# Editing an antibody against Staphylococcus TsaE

The target is the tRNA threonylcarbamoyladenosine biosynthesis protein TsaE: MRIKNIAEMQRFANLLTPLLKAQDVLLLDGDLGAGKTTLSQFIGKALGVKRHISSPTFNIIKSYKGDTLKFHHMDCYRLENSDEDLGFDEFFNDYAVTVVEWSTFIKDYLPDAFLKINIKVINEDEREIELEAKGQHFEEIKEQIIHV

The starting binder is an antibody Fv: VH: EVQLVESGAEVKKPGASVKVSCKASGYTFTDYYMHWVRQAPGQRLEWMGWIDPYDGDTKYSQKFQDRVTITRDTSASTAYMELSSLRSEDTAIYYCARDADTTPRGFVEYEDDYIAYWGQGTLVTVSS VL: QSALTQPASVSGSPGQSITISCTGTSSEVGNLIFVSWFQQHPGKAPKLMLYDVSKRASGVSSRFSGSKSGNTASLTISGLQAEDEADYYCSSPARGGGEVFGGGTKLTVL

Here is the predicted structure of the unmutated complex.
């Protein structure tokens, strides 16, 4: 699906977020500067996070509280050459939505079910989003978003 | 040590405005939300609003949104609450209160937002 | 009218246990997973006792415990002491980013 500007990225997050529930995991994939952190911020805000959502690159994980559930923001960029298990399952199994940037660096620790959001840069303002669902819950989310 | 020190008691006439200050120390002022909560004599706590001191973003209670303004001065580590068009029922103790500490735990940073620290309170008396 | 309802008062004798309830009365406060409890003695600022339903703030006695069932959170004080006599408030985040306080409960220790 085509995203023409930042306002459409926010609308995408606002369409997605009401369909999410506890223990849902979203994987954000794309090159540096593709908009992964921007999308993470919109998702967190839509979940009711009151704090500034910033890249957890130094901390790997920042855990926030939304209106009714937690929001875990993971940035695995610094784990490119690591195979260490940092206890990721604690966060995936929490009463929370977890968003993972650079998830390929922890592919061996990913849960059985997730929604992968691939962000491709078209030009300065435009992005293309491709959804990859694993598990029935996320296949249903994907189908609802595509038909909007 | 986290400390929130509020300005002194005030006596105001109906129709005036009051601006209460809350000077913070012992932490990085811009890292934590600041709440304002009031309590009329013998009454319950009423949440008025919060400010994110980092960017000045605010949220106000529907009851107070037409009369309250919450601001901050980051260079002075101070939050302010201004209540306009005062009435006798605005006689209350006004508290500033801060969100919970950020809790680093190895590679995880927990951004808790429950109210954890309170100022000593500022009595504002509105009388004619 | 608050979206969190508490009993106006409760009482108990030294050594007994008491429970103070906090019930969500609208969807505004959601499922109450982030409930906090505050103790307030006369003339003093509120003091945080519990957060996230059941977690004790630093320095709070294990006599204070919290739980929730459905749309009701509970503060339980065991081994009541005279110093526990105070007002107790629950609070919760509200949808849209605000906060809500319950009406408060006066605890009397006989």
């Amino acid at each position: 699906m085509r995203i023409k500007n930042i306002a459409e990225m926010q609308r995408f997050a606002n369409l997605l977020t009401p369909l999410l529930k506890a223990q849902d995991v979203l994987l954000l994939d794309g090159d540096l500067g593709a908009g992964k952190t921007t999308l993470s911020q919109f998702i967190g805000k839509a979940l009711g996070v009151k704090r500034h959502i910033s890249s957890p690159t130094f901390n790997i994980i920042k855990s926030y509280k939304g209106d009714t559930l937690k929001f875990h923001h993971m940035d695995c960029y610094r784990l490119e050459n690591s195979d260490e298990d940092l206890g990721f399952d604690e966060f995936f199994n929490d009463y929370a939505v977890t968003v993972v940037e650079w998830s390929t660096f922890i592919k061996d620790y990913l849960p059985d079910a997730f929604l992968k959001i691939n962000i491709k840069v078209i030009n300065e303002d435009e992005r293309e989003i491709e959804l990859e669902a694993k598990g029935q819950h996320f296949e249903e989310i994907k189908e609802q978003i595509i038909h909007v | 040590e986290v400390q929130l020190v509020e300005s002194g008691a005030e006596v105001k006439k109906p129709g005036a405005s009051v601006k209460v200050s809350c000077k913070a120390s012992g932490y990085t002022f811009t890292d934590y939300y600041m709440h304002w909560v009031r309590q009329a004599p013998g009454q319950r706590l009423e949440w008025m609003g919060w400010i994110d001191p980092y960017d000045g973003d605010t949220k106000y209670s529907q009851k107070f949104q037409d009369r309250v303004t919450i601001t901050r001065d980051t260079s002075a580590s101070t939050a302010y609450m201004e209540l306009s068009s005062l009435r006798s029922e605005d006689t209350a103790i006004y508290y500033c209160a801060r969100d919970a500490d950020t809790t680093p735990r190895g590679f995880v940073e927990y951004e808790d937002d429950y109210i954890a620290y309170w100022g000593q309170g500022t009595l504002v008396t509105v009388s004619s | 009218q608050s979206a969190l309802t508490q009993p106006a008062s409760v009482s108990g004798s030294p050594g007994q246990s008491i429970t103070i309830s906090c019930t969500g009365t609208s969807s505004e406060v959601g499922n109450l997973i982030f409930v906090s409890w505050f103790q307030q003695h006369p003339g003093k600022a509120p003091k945080l006792m519990l957060y996230d339903v059941s977690k004790r703030a630093s320095g709070v006695s294990s006599r204070f415990s919290g739980s929730k069932s459905g749309n009701t959170a509970s503060l339980t004080i065991s081994g009541l002491q005279a110093e526990d006599e105070a007002d107790y408030y629950c609070s919760s985040p509200a949808r849209g980013g605000g906060e809500v306080f319950g009406g408060g409960t006066k605890l009397t220790v006989l």

The site centers on a target strand, I61 to K65, and nearby loops bearing K50, R51 and D67 to L69. H: and L: mark the binder's heavy and light chains, each numbered sequentially; unprefixed residues are the target's.

All structures and binding outcomes here are computed, not measured. Each variant is compared with the parent sequence, the best design so far.

## H:Y33F and L:F34L

Q: How do these edits alter the predicted interaction?

A: It is greatly diminished, and no reliable pose emerges. In the parent sequence, H:Y33 in CDR-H1 hydrogen-bonds to the K50 backbone, and L:F34 in CDR-L1 lies against K65 and D67 through K70. Losing either the hydroxyl or the broad ring could be responsible.

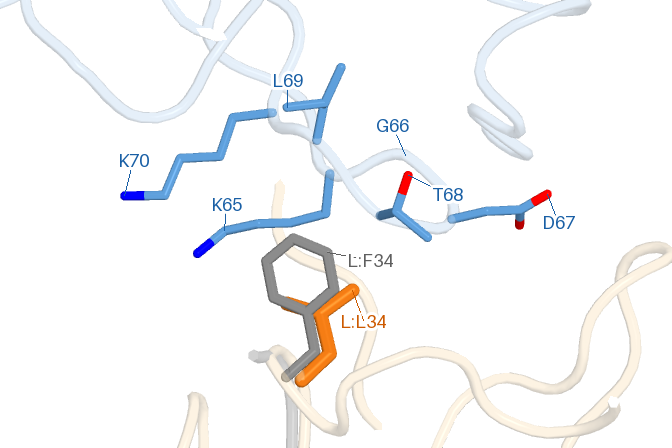
L:F34L near K65 to K70, with the old side chain gray, the new one orange and target residues blue. Dashes in these pictures mark polar contacts in a single prediction; only those that persist from model to model count as bonds in the text.

## H:D57E and H:A116E

Q: Is this variant a stronger or weaker predicted binder?

A: A stronger one, and both edits carry forward. In CDR-H2, H:D57 has no steady contact, whereas the longer glutamate forms a salt bridge with K45. Position H:116 stays off the target, so the bridge is the likelier cause, though it is not tested alone.

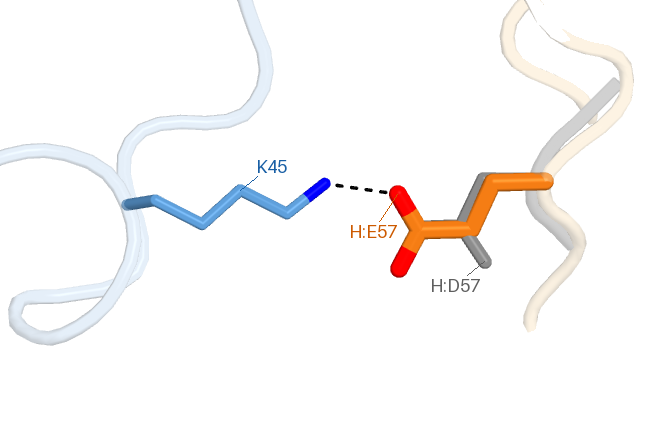
H:D57E near K45, with the old binder laid onto the new pose.

## L:I33L and L:G96L

Q: In what direction, if any, does predicted binding move?

A: Sharply downward. Leucine at L:33 still rests against Y95, but leucine at L:96, in CDR-L3, loses glycine's backbone hydrogen bond to D67. That loss is suggestive, although either edit may contribute.

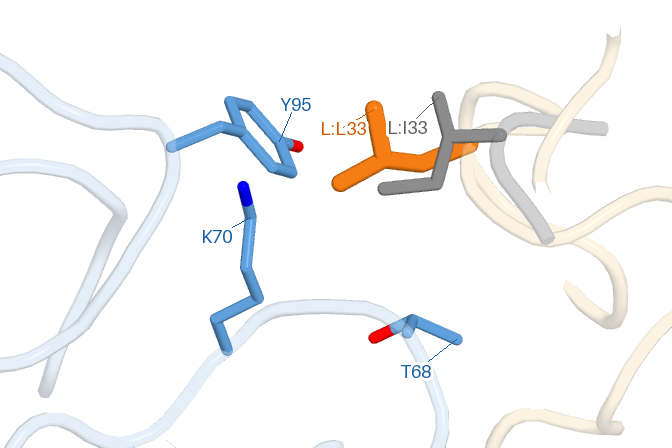
L:I33L near T68, K70 and Y95.

## L:G96R

Q: What is the predicted consequence for binding?

A: Decline. Arginine might seem a good partner for D67, yet it makes no steady contact, and the backbone hydrogen bond disappears. The loop may need a conformation that glycine adopts most easily.

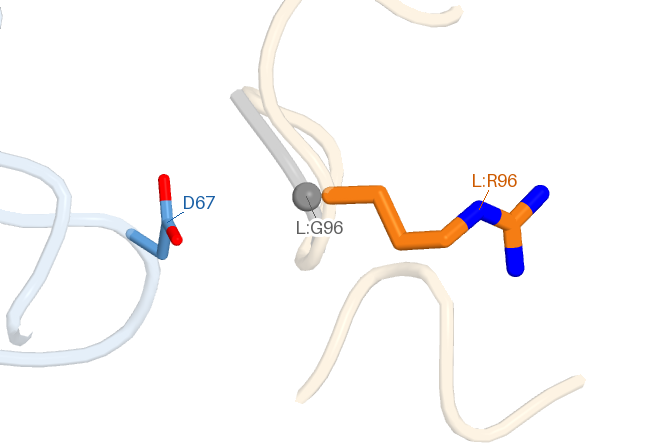
L:G96R near D67.

## H:Y114H and L:G97S

Q: Do these edits leave predicted binding intact?

A: Yes, essentially untouched, and the parent sequence stays. Histidine at H:114 only grazes K65, as tyrosine does. Serine at L:97 gives up a backbone hydrogen bond to D67, and H:F107 loses its packing against I61. These losses seem tolerable or offset.

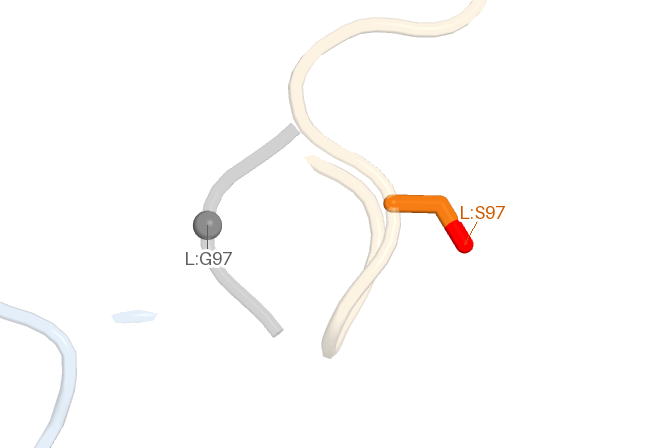
L:G97S, with the old binder laid onto the new pose and no target residue close enough to draw.

## H:V108P and H:D113E

Q: What happens to the modelled interaction with these CDR-H3 edits?

A: It is greatly diminished. H:E113 adds a salt bridge with R51 to the one with K50, and proline keeps valine's contacts with I61 and F91. However, neighboring H:F107 loses its backbone hydrogen bond with I61 and its contact with I60. Proline may distort the stretch that pairs with the target strand, outweighing the added bridge.

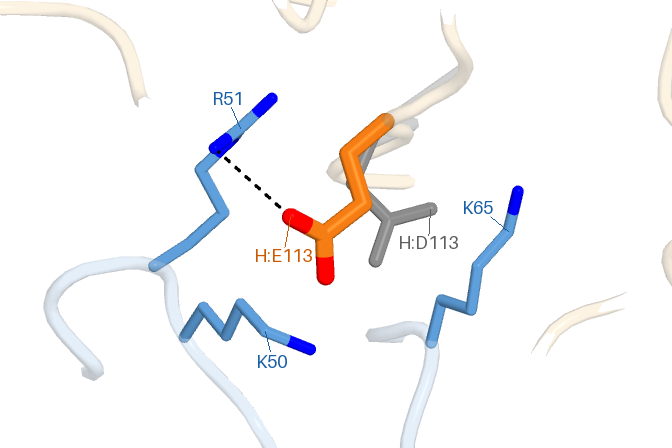
H:D113E near K50, R51 and K65.

## L:E99M

Q: Is this variant expected to bind more strongly or more weakly?

A: More weakly. In the parent sequence, this CDR-L3 glutamate only brushes K50, and methionine makes no steady contact. A negative charge near the lysine probably helps even without close contact.

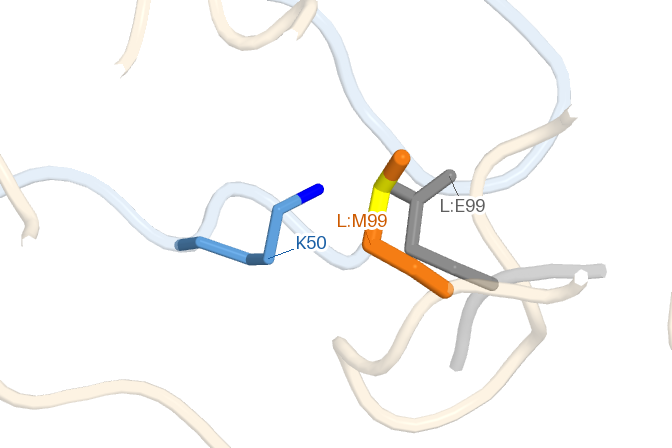
L:E99M near K50.

## H:E109G and H:D112E

Q: Which way, if any, do these CDR-H3 edits move predicted binding?

A: Downward. Glycine keeps the backbone hydrogen bonds with I61 and S63 but loses side-chain contact with N59 and K62. H:E112 preserves aspartate's bonds to R51 and K65. Glycine's lost packing and extra flexibility are plausible causes, though the edits are not separated.

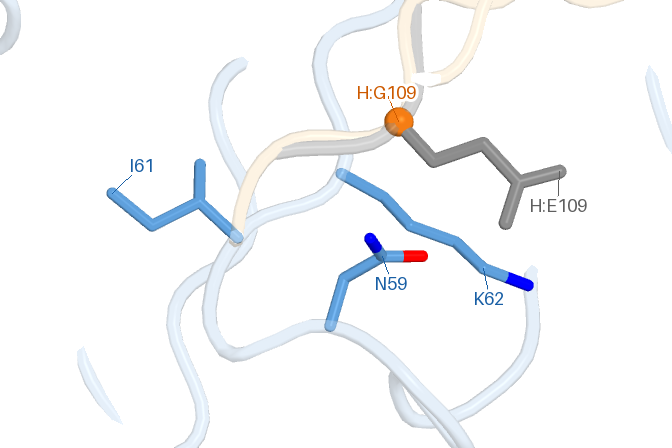
H:E109G near N59, I61 and K62.

## H:Y110H

Q: What word sums up the predicted effect on binding?

A: Decline, and a steep one. Both rings lie against S63 from the strand-pairing part of CDR-H3, so the contacts do not explain the drop. Histidine may be too small or too polar here.

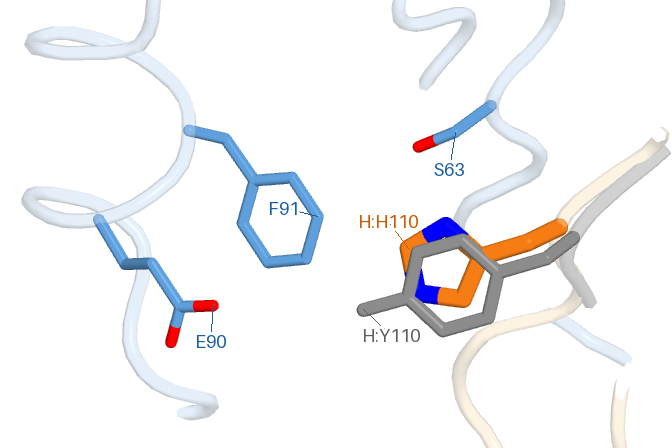
H:Y110H near S63, E90 and F91.

## L:R95I

Q: Does predicted binding survive this edit?

A: Yes, it improves, and the edit carries forward. In CDR-L3, arginine lies against T68, whereas isoleucine lies against D67. L:N31 now contacts T68 and hydrogen-bonds to its backbone. The compact side chain may let both light-chain loops settle more closely on this target loop.

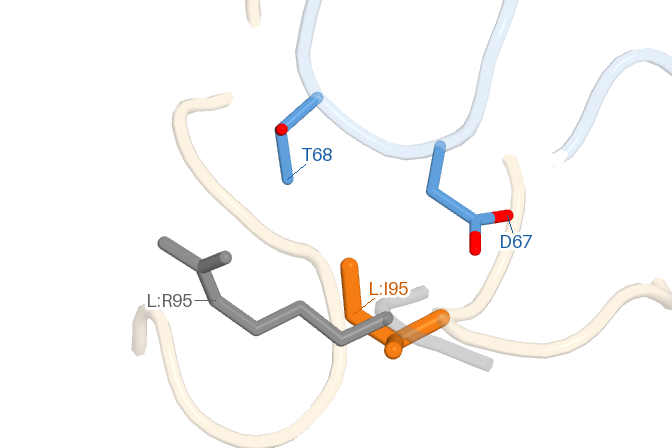
L:R95I near D67 and T68.

## H:P104K and H:D112N

Q: How do these CDR-H3 edits change the computed interaction?

A: It is enhanced, and both carry forward. Position H:104 has no steady contact before or after. At H:112, a salt bridge with K65 gives way to a backbone hydrogen bond to R51. H:Y110 gains contact with F91, while H:D52 loses a hydrogen bond to the target's H52. The loop may sit better, but neither edit can take sole credit.

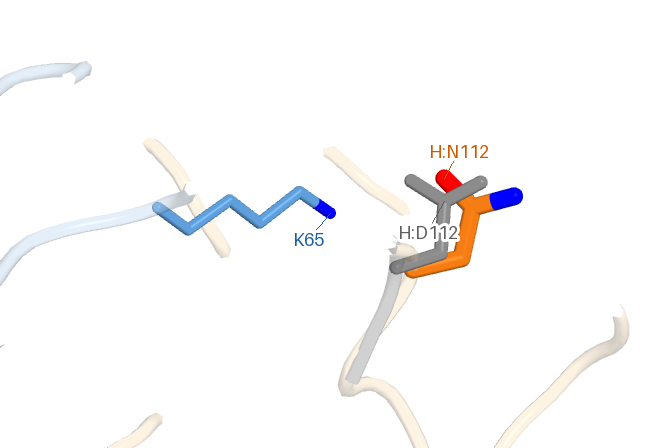
H:D112N near K65.

## H:W50D and L:G96S

Q: Is the prediction for a stronger binder or a weaker one?

A: A much weaker one. H:W50 in CDR-H2 rests against K50; aspartate, despite its complementary charge, makes no steady contact. Even a small serine at L:96 loses the bond to D67, as leucine and arginine do. Both losses could matter.

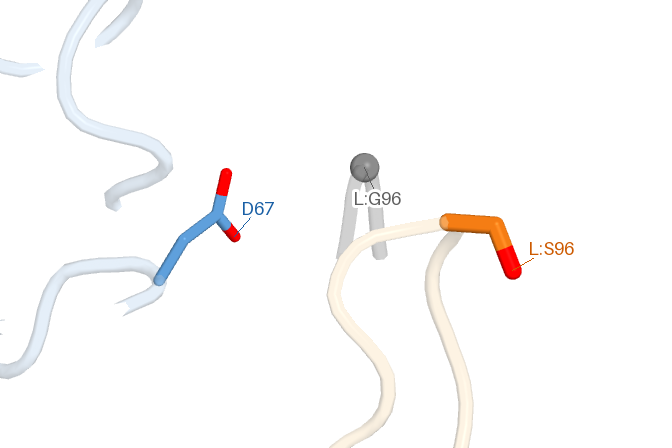
L:G96S near D67.

## H:Y33D and L:N31L

Q: Where, if anywhere, does predicted binding shift?

A: Far downward. Aspartate loses tyrosine's hydrogen bond to the K50 backbone and scarcely reaches R51, which also loses its salt bridge with H:D99. In CDR-L1, leucine cannot make asparagine's hydrogen bonds to T68 and Y95. With both chains losing contacts, the blame cannot be assigned.

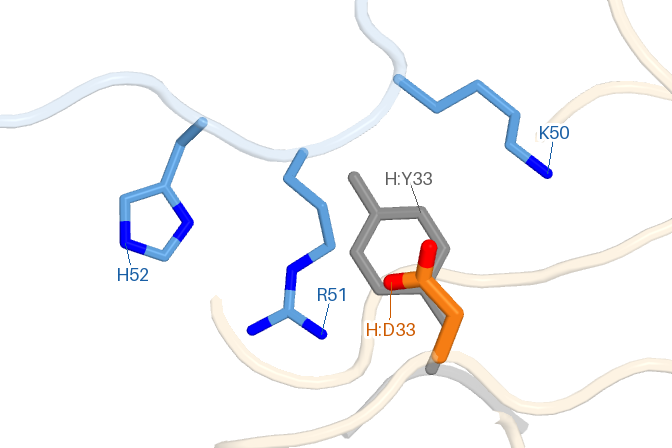
H:Y33D near K50, R51 and H52.

## H:Y114D and L:F34D

Q: What is the expected binding consequence?

A: Decline, by a wide margin. Both aspartates form salt bridges with K65, but L:34 loses contact with K70, and L:N31 lets go of T68. Extra charge pairs apparently cannot replace the aromatic rings, and crowding acids around one lysine may itself cost something.

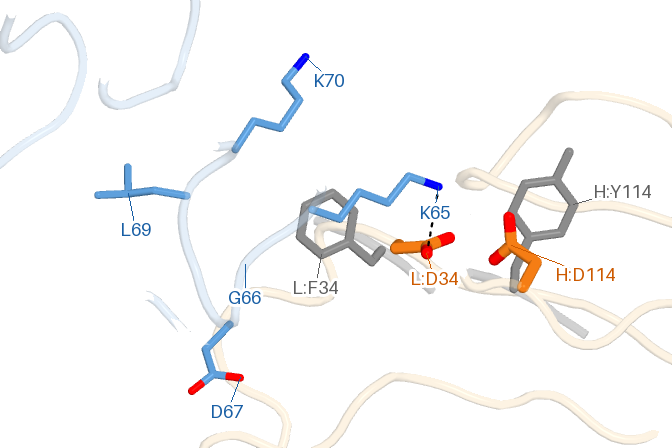
L:F34D and H:Y114D near K65, D67, L69 and K70.

## H:N112D and L:I95R

Q: Do these reversions leave predicted binding intact?

A: No, they impair it. H:D112 regains its salt bridge with K65, but L:R95 shifts from D67 back to T68, and H:Y110 loses F91, among other lost contacts. This agrees with the earlier preference for isoleucine at L:95, without settling what H:112 contributes.

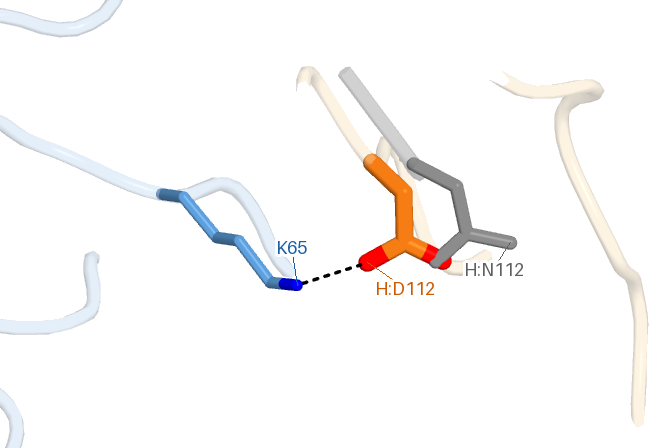
H:N112D near K65.

## H:Y32E and H:Y33H

Q: How do these CDR-H1 edits alter the predicted interaction?

A: It is enhanced, and both carry forward. H:Y32 only skims R51, whereas glutamate forms a salt bridge with it, as H:D113 now does too. Histidine at H:33 lies against K50 and R51 without tyrosine's hydrogen bond, so that bond seems dispensable here. Better charge pairing is a plausible cause, though neither edit is isolated.

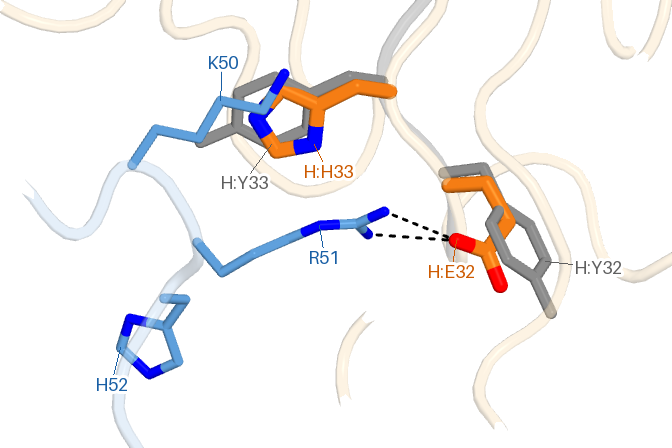
H:Y33H and H:Y32E near K50, R51 and H52.

## The resulting design

The best design overall carries H:Y32E, H:Y33H, H:D57E, H:P104K, H:D112N, H:A116E and L:R95I: VH: EVQLVESGAEVKKPGASVKVSCKASGYTFTDEHMHWVRQAPGQRLEWMGWIDPYDGETKYSQKFQDRVTITRDTSASTAYMELSSLRSEDTAIYYCARDADTTKRGFVEYENDYIEYWGQGTLVTVSS VL: QSALTQPASVSGSPGQSITISCTGTSSEVGNLIFVSWFQQHPGKAPKLMLYDVSKRASGVSSRFSGSKSGNTASLTISGLQAEDEADYYCSSPAIGGGEVFGGGTKLTVL

It is predicted to bind far better than the start, with a confidently modelled interface. The earlier salt bridge with K45 is not among its contacts.

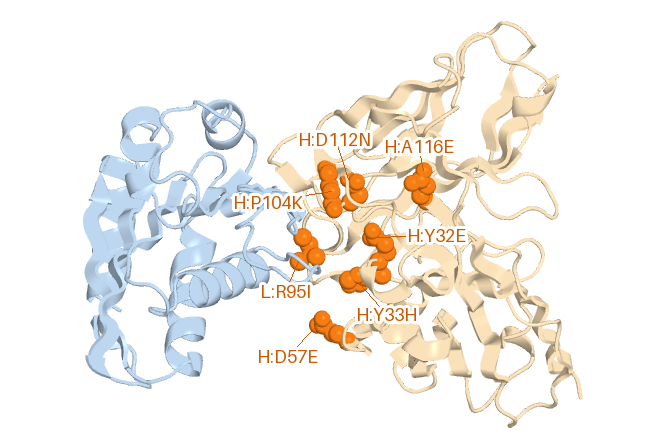
The final complex, with the target pale blue, the binder pale orange and side chains that differ from the start as orange spheres.

## What this target wants

The predictions favor a CDR-H3 whose backbone pairs with I61 and S63. H:F107 and H:V108 cover the hydrophobic I60, I61, L86 and F91, H:E109 lies along K62, and H:110 prefers tyrosine to histidine.

Around K50 and R51, they favor acids at H:32, H:99, H:111, H:113 and L:99, alongside the rings of H:W50 and H:H33. On the light chain, they favor compact isoleucine at L:95, glycine at L:96 and hydrogen-bonding asparagine at L:31, with L:F34 and L:D52 meeting K65.

The edits to avoid, going by the predictions, are replacing L:G96, putting proline or glycine in the strand-pairing stretch, and swapping well-packed aromatics for aspartate. The last two lessons rest on paired edits and are less certain.